# A helical minibinder against a Mesonia DUF5991 protein

The target, a DUF5991 domain-containing protein from Mesonia (possibly one domain of it): MKFRNFLVIALLLALTSCQKTNPKKWKGNYLYFEKPVKAIADYYQVMNWELSLDSLANDKIYGSLKINGQQTFEDIAIYGKMDGEKLTIKSLSTEESLDRNETLFQFSYKKDSVLETTWQKLQPKLKQSTQKSCSNCFSKVN

The starting minibinder, 71 residues long: MTVIEALYLNYSPEVVERVKAILEKFGADAIDSPERPAILKKHPDEAPEISQVAFQFRVEGYREAKRRRRQ

This is the structural model for those sequences.
Amino acid sequence: MKFRNFLVIALLLALTSCQKTNPKKWKGNYLYFEKPVKAIADYYQVMNWELSLDSLANDKIYGSLKINGQQTFEDIAIYGKMDGEKLTIKSLSTEESLDRNETLFQFSYKKDSVLETTWQKLQPKLKQSTQKSCSNCFSKVN
Amino acid sequence: MTVIEALYLNYSPEVVERVKAILEKFGADAIDSPERPAILKKHPDEAPEISQVAFQFRVEGYREAKRRRRQ
């Protein structure tokens, strides 16, 4: 069955071409401004997250996650890997009580423009987050 | 797009411009200075947003100073 074997090979090639579920579309910069929490009088605790995804290699996109607050300055080396239509953010670092390759959080789109974050190892730092996920926590800025 | 440009997408332009004006007039530390109670008292409903935006400007100022030392 030479014709059937050729069709199987052609289908496999098409499947590998259609398996461009690579993370290229996620390249860019993302911001998450946690809701400020009032501490004492007029003092507000703030926590800003900056995610950069900028370097493609194989099926991964590499970058950094910066978390900045008045008493927090974290800079975590990370990579993203596709999990279906979701992007899973994983740690390259063992700093900040993280294990290498540990899943930190996931991104998905709930609608065309609504980015949803599902928290895993990392959580919002300020205390009012009781949600396992949030819509539009991170916004893509470019 | 810079982080500063993104602030205009996440907060009202009025809040961002107010913070910029405060920092230009009183210096980068004004929001964390003894003057902070007076500044925030003028805009009590915006105090959390002003605090967050001002902090981000300080982060950007630190990064800018760090870049200059590398030149």

The site lay across the target's strands and adjoining loops. It offered hydrophobic side chains (L31, F33, P36, V46, V141), the tyrosines Y43 and Y44, and polar residues including D42, N48, E50 and N68. The binder met it mainly through helices 1, 3 and 4. All structures and binding changes described here were computed, not measured.

## M1V, L7F and P48Y

In the starting design, the first lead, binder M1 rested on target V141, L7 on target F33, and P48 on target P36 and Y44. Substituting all three lowered predicted affinity. The candidate could not be placed reliably on the target; the larger rings at 7 and 48 may have crowded the interface.

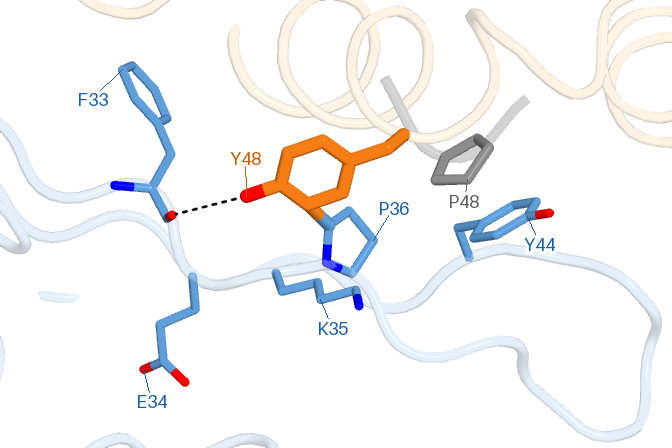
P48Y near target P36 and Y44, with the old side chain gray, the new one orange and target residues blue. Throughout, dashed lines are the polar contacts of just the one model drawn; a bond that most other predictions lack is treated as absent in the text.

## M1L and F55H

Binder F55, in helix 4, lay against target V46, N68, G69, Q70 and F73. It became histidine, while M1, beside target V141, became leucine. The predicted effect was negative, and the binding mode became uncertain. A smaller, more polar ring may have covered this patch less well.

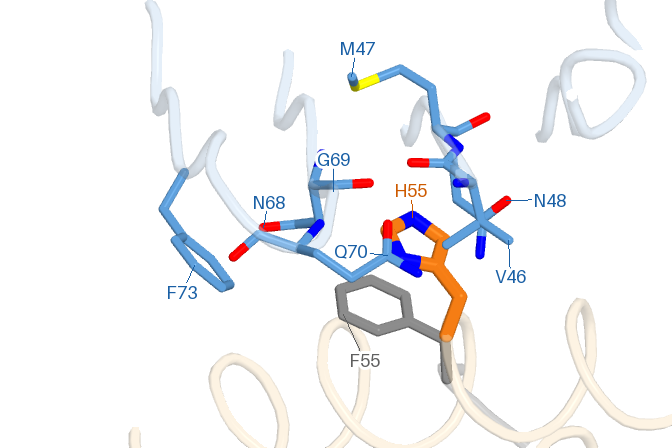
F55H overlaid on the earlier pose, near target V46, N68, G69 and Q70.

## L7A, A47V and Q52E

Binder Q52 packed against target F33, P36 and V46 and hydrogen-bonded to N48 and the E34 backbone. Its substitution accompanied changes to binder L7, on target F33, and A47, on target Y44. Predicted affinity fell, leaving no dependable pose. Glutamate lacks glutamine's hydrogen-bond donor and is costly to bury, which may have contributed.

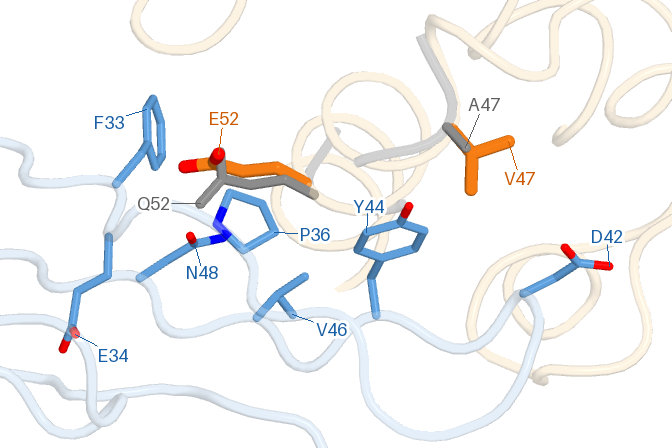
Q52E and A47V overlaid on the earlier pose, near target E34, Y44 and N48.

## N10Q, Q52S and Q56D

This candidate altered binder N10, which touched target F33, along with Q52 and Q56, whose hydrogen bonds reached target E34, N48 and E50. Its predicted affinity was lower and its placement unresolved. The shorter side chains at 52 and 56 perhaps fell short of their partners, and aspartate could have repelled target E50.

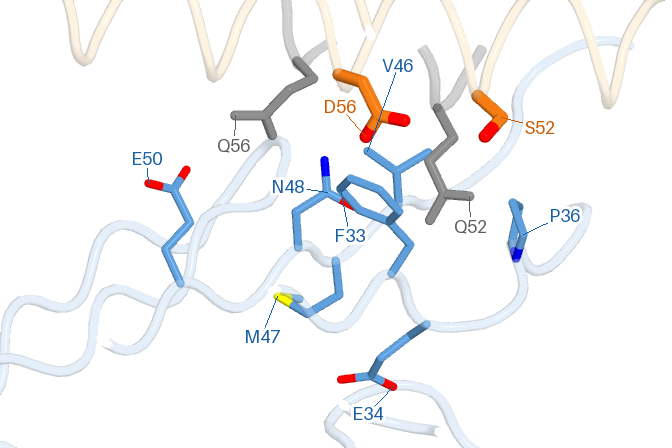
Q52S and Q56D overlaid on the earlier pose, near target E34, N48 and E50.

## A6Y, Q52Y and V59H

Larger rings replaced binder A6, next to target V141; Q52, among target F33, P36 and V46; and V59, which grazed target E50 and N68. Together they had a negative predicted effect. No convincing complex emerged, so crowding remained only a possible explanation.

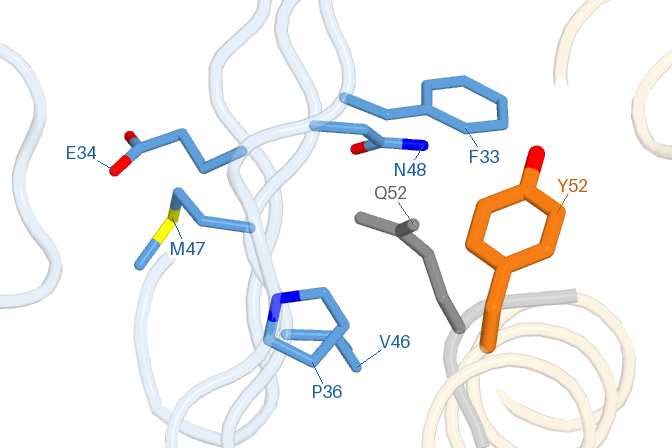
Q52Y near target F33, E34, P36 and V46.

## M1T and A47F

Binder M1 contacted target V141, and A47 sat against target Y44. With threonine and phenylalanine in their places, predicted affinity was lower. The pose was again unreliable; a space that suited a methyl group may not have admitted a phenyl ring.

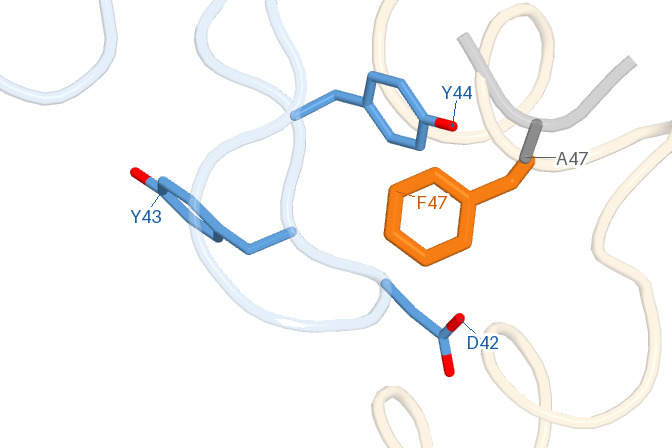
A47F overlaid on the earlier pose, near target D42, Y43 and Y44.

## A47G and R63M

Here binder A47 gave up the methyl group facing target Y44, and R63 the charge that paired with target E50. The predicted effect was negative, with no well-defined arrangement of the chains. Either the missing salt bridge or glycine's tendency to loosen a helix could have been responsible.

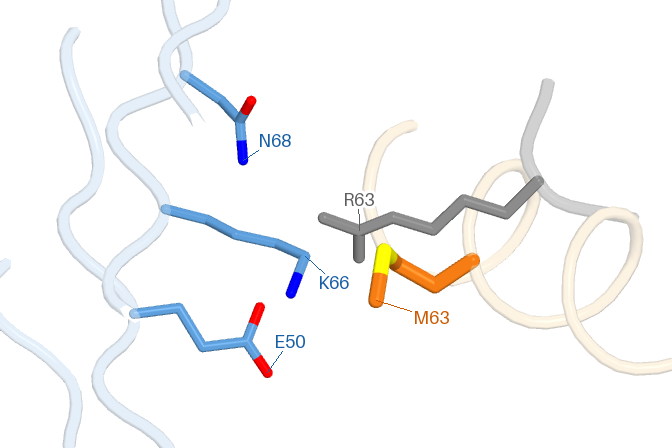
R63M near target E50, K66 and N68.

## Y11L and S51F

Binder Y11, in the loop after helix 1, leaned on target F33, while S51 in helix 4 only brushed target Y44 and V46. Substituting both gave far higher predicted affinity, and this candidate became the current lead.

Binder F51 packed against target Y43 and Y44, whereas L11 made no persistent target contact. Target F33 lost binder N10 but gained V3 and A6. Removing the tyrosine may have let helix 1 settle differently, and the new ring may have added packing, but their contributions were not separated.

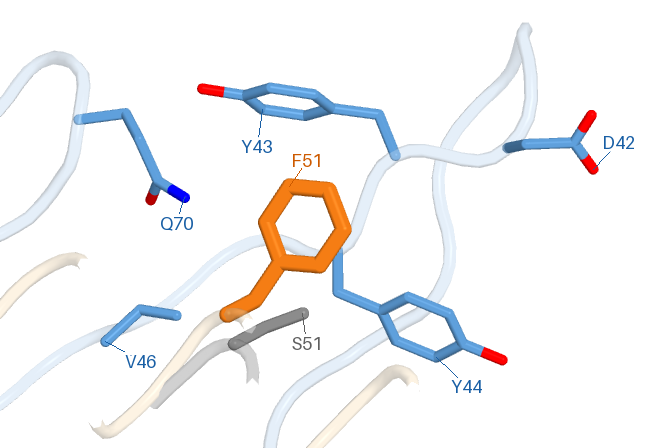
S51F near target Y43, Y44 and V46.

## V3I and L7M

In the current lead, binder V3 touched target L31 and F33, and L7 also touched F33. Exchanging them for other hydrophobic residues left predicted affinity essentially unchanged, and the lead was retained. The contacts persisted, with I3 also reaching target E50, suggesting some tolerance for similar side chains here.

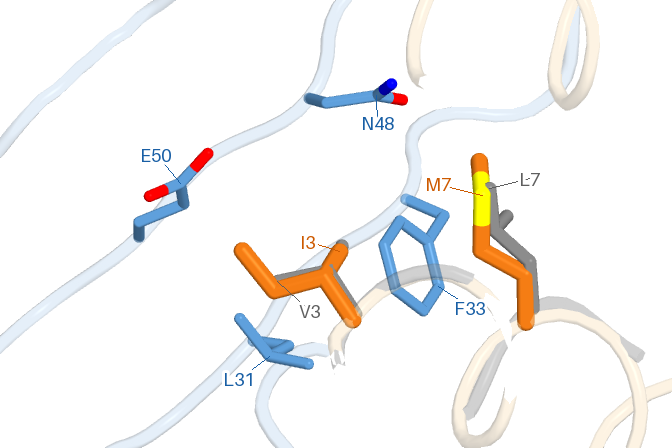
V3I and L7M near target L31, F33 and E50.

## N10Y and F51L

Binder N10 now only skimmed target F33, while F51 lay on target Y43 and Y44. The predicted effect of replacing both was strongly negative.

Binder Y10 reached target F33, and L51 kept Y44 but lost Y43. Binder R36 gained a hydrogen bond to the target D42 backbone, yet L40, A47 and Q52 lost packing against target D42, Y44 and P36, respectively. Such scattered changes suggested that the binder had shifted to a poorer fit.

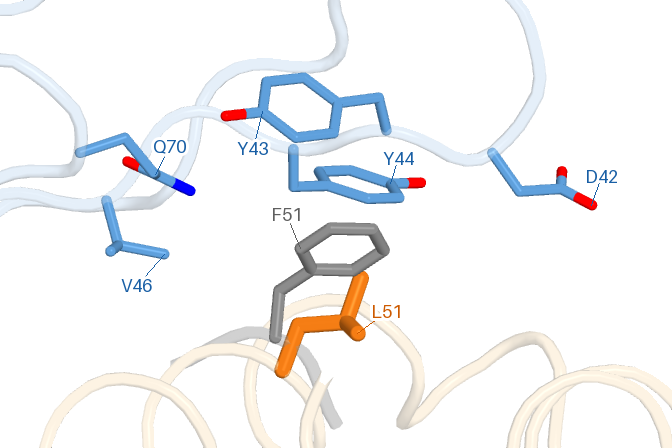
F51L near target Y43, Y44 and V46.

## L7W and I31V

Tryptophan replaced binder L7 on target F33, and valine replaced binder I31, a loop residue at the fringe of target Y43. Predicted affinity was far lower.

Binder W7 still contacted target F33, and V31 remained peripheral. Binder A6 moved from target F33 to V141, while Q52 regained F33. The bulky indole may have displaced helix 1, although these contacts did not fully explain the size of the loss.

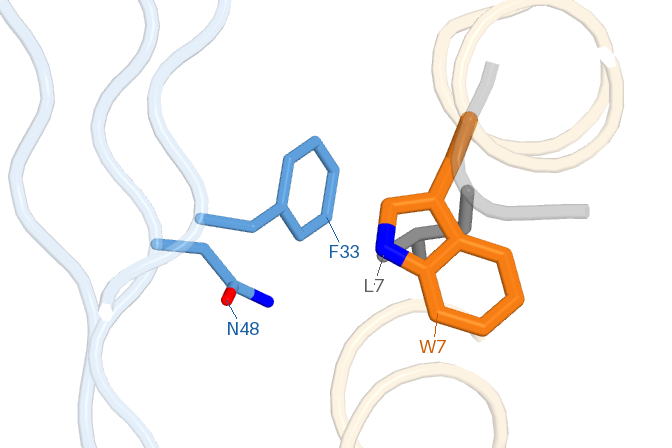
L7W near target F33 and N48.

## M1E, F51A and Q52P

Binder M1 was marginal to target V141, F51 covered target Y43 and Y44, and Q52 hydrogen-bonded to the target E34 backbone while touching P36 and V46. Changing all three had a large negative predicted effect, and no trustworthy pose remained. Proline could not supply that hydrogen bond and may have distorted helix 4.

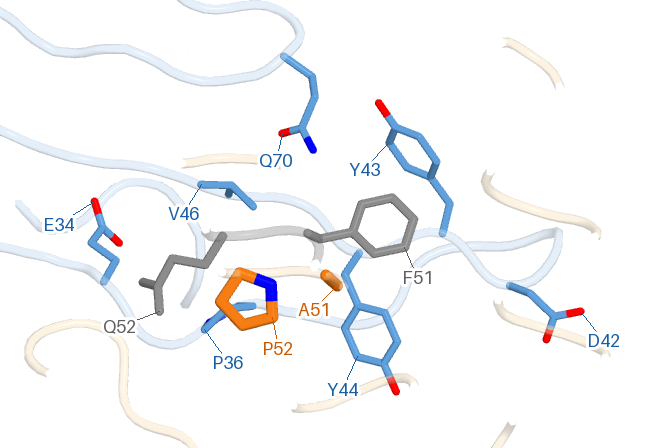
F51A and Q52P overlaid on the earlier pose, near target E34, Y43 and Y44.

## V3T, L40M and F51S

Binder V3 rested on target L31 and F33, L40 in helix 3 on target D42, and F51 on target Y43 and Y44. The substitutions, one restoring the original serine, produced higher predicted affinity. This candidate became the current lead, with L11 carried forward.

Binder T3 kept valine's packing, probably because it has a similar branched shape, and added a hydrogen bond to target E50. Binder M40 and S51 both packed against target Y44. At target D42, binder R36 gained a backbone hydrogen bond and P37 gained packing. These additions plausibly outweighed the loss of the ring at 51, which was evidently dispensable in this setting.

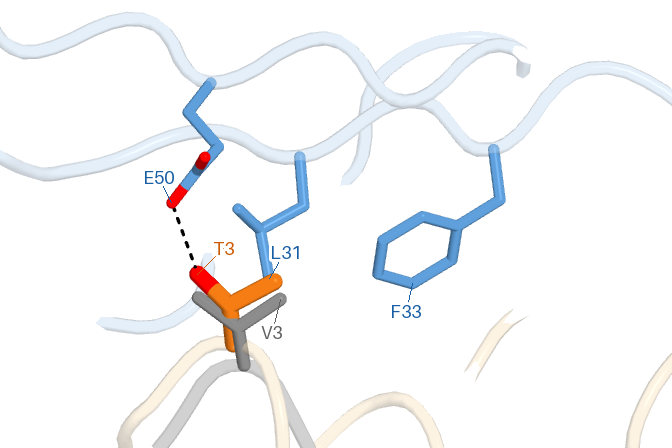
V3T near target L31, F33 and E50.

## A6V, A47D and P48K

Binder A6 sat against target F33, A47 against target Y44, and P48 against target P36 and Y44. Predicted affinity dropped sharply when they were replaced, and the complex could not be modelled with confidence. Charges at 47 and 48 probably suited these ring faces poorly, and valine may have crowded F33.

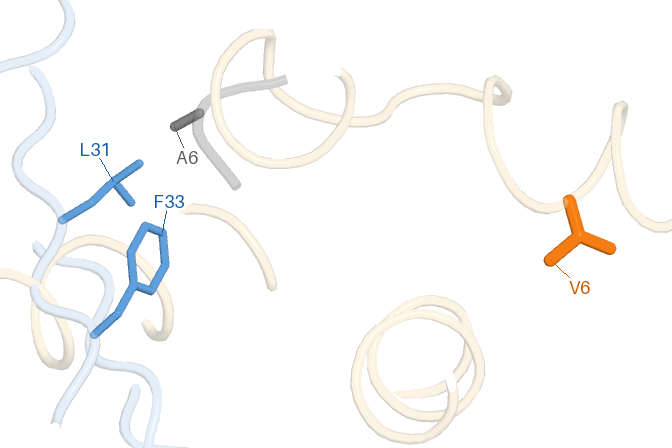
A6V overlaid on the earlier pose, near target L31 and F33.

## T3V and M40I

Binder T3 touched target L31 and F33 and hydrogen-bonded to E50, while M40 lay on target Y44. Valine and isoleucine in these positions had a negative predicted effect.

Binder V3 preserved the packing without the hydrogen bond, and I40 contacted target D42 instead of Y44. Binder D32 lost its hydrogen bond to target Y43, and R36 and P37 lost their salt bridge and packing, respectively, with target D42. Methionine's unbranched reach may have helped seat helix 3.

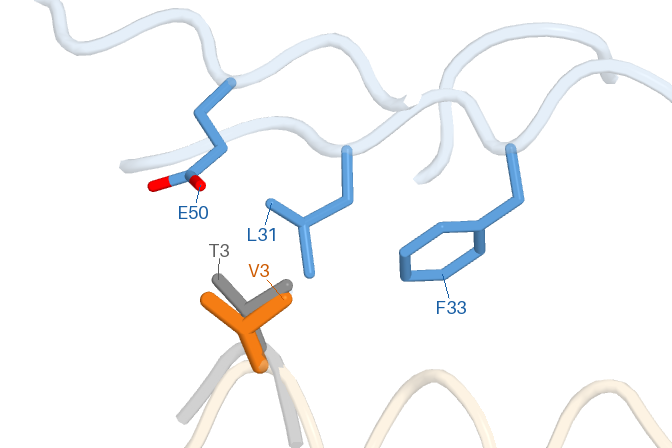
T3V near target L31, F33 and E50.

## T3A and M40A

The same binder residues, T3 at target L31, F33 and E50 and M40 at target Y44, were shortened to alanine. This candidate had lower predicted affinity than the current lead.

Binder A3 still touched target L31 and F33 but lost E50, and A40 had no lasting contact. Binder R36 and S51 also lost packing on target Y43 and Y44, respectively. The result supported the threonine and methionine as a pair, without showing which mattered more.

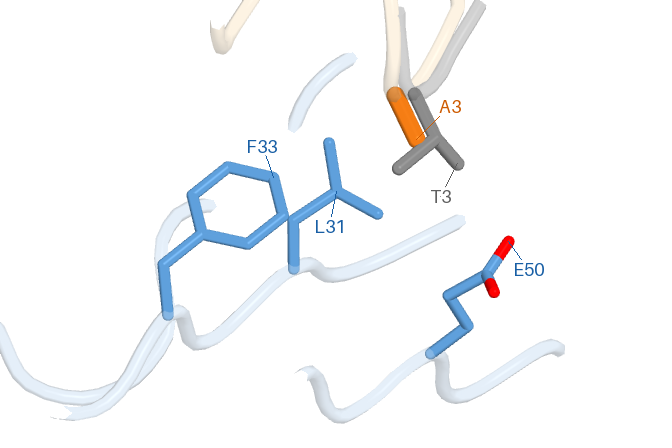
T3A near target L31, F33 and E50.

## The final design and what the site favored

The best design came from the V3T, L40M and F51S candidate and differed from the start by V3T, Y11L and L40M. Its interface was modelled confidently, with far higher predicted affinity than the starting design.

Its sequence: MTTIEALYLNLSPEVVERVKAILEKFGADAIDSPERPAIMKKHPDEAPEISQVAFQFRVEGYREAKRRRRQ

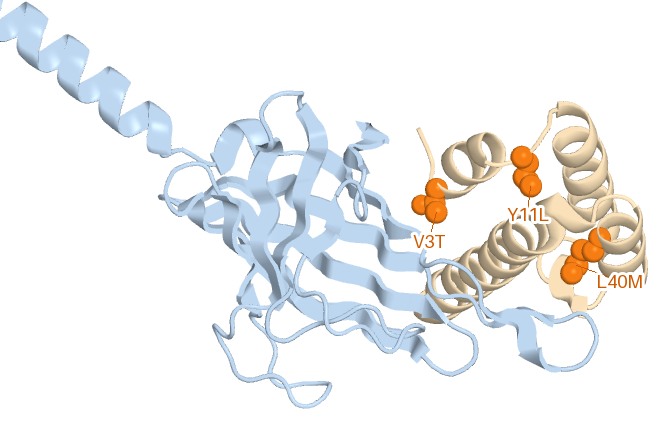
The final complex, with the target pale blue, the binder pale orange and side chains differing from the start as orange spheres.

Because substitutions always came in groups, preferences at individual positions remained inferences. Around target L31 and F33, the predictions favored modest binder side chains: threonine at 3, also bonding to target E50, alanine at 6, and leucine or perhaps methionine at 7. Leucine at 11 belonged to both improved leads despite making no steady contact.

Around target Y44, they favored flexible methionine at binder position 40 and compact A47 and P48, with serine sufficient at 51. Binder D32 hydrogen-bonded to target Y43, and R36 paired with target D42. Along helix 4, the favored design kept aromatic F55 against target V46 and N68 through Q70, glutamines at 52 and 56 for hydrogen bonds to the target E34 backbone and N48, and positively charged R63 opposite target E50.

The predictions disfavored candidates with large rings at binder positions 6, 7, 10, 47 or 48, charges at 47 and 48, or any tested replacement of Q52. Overall, they favored close packing by modest side chains around the target's aromatic rings, with polar partners for its acidic residues.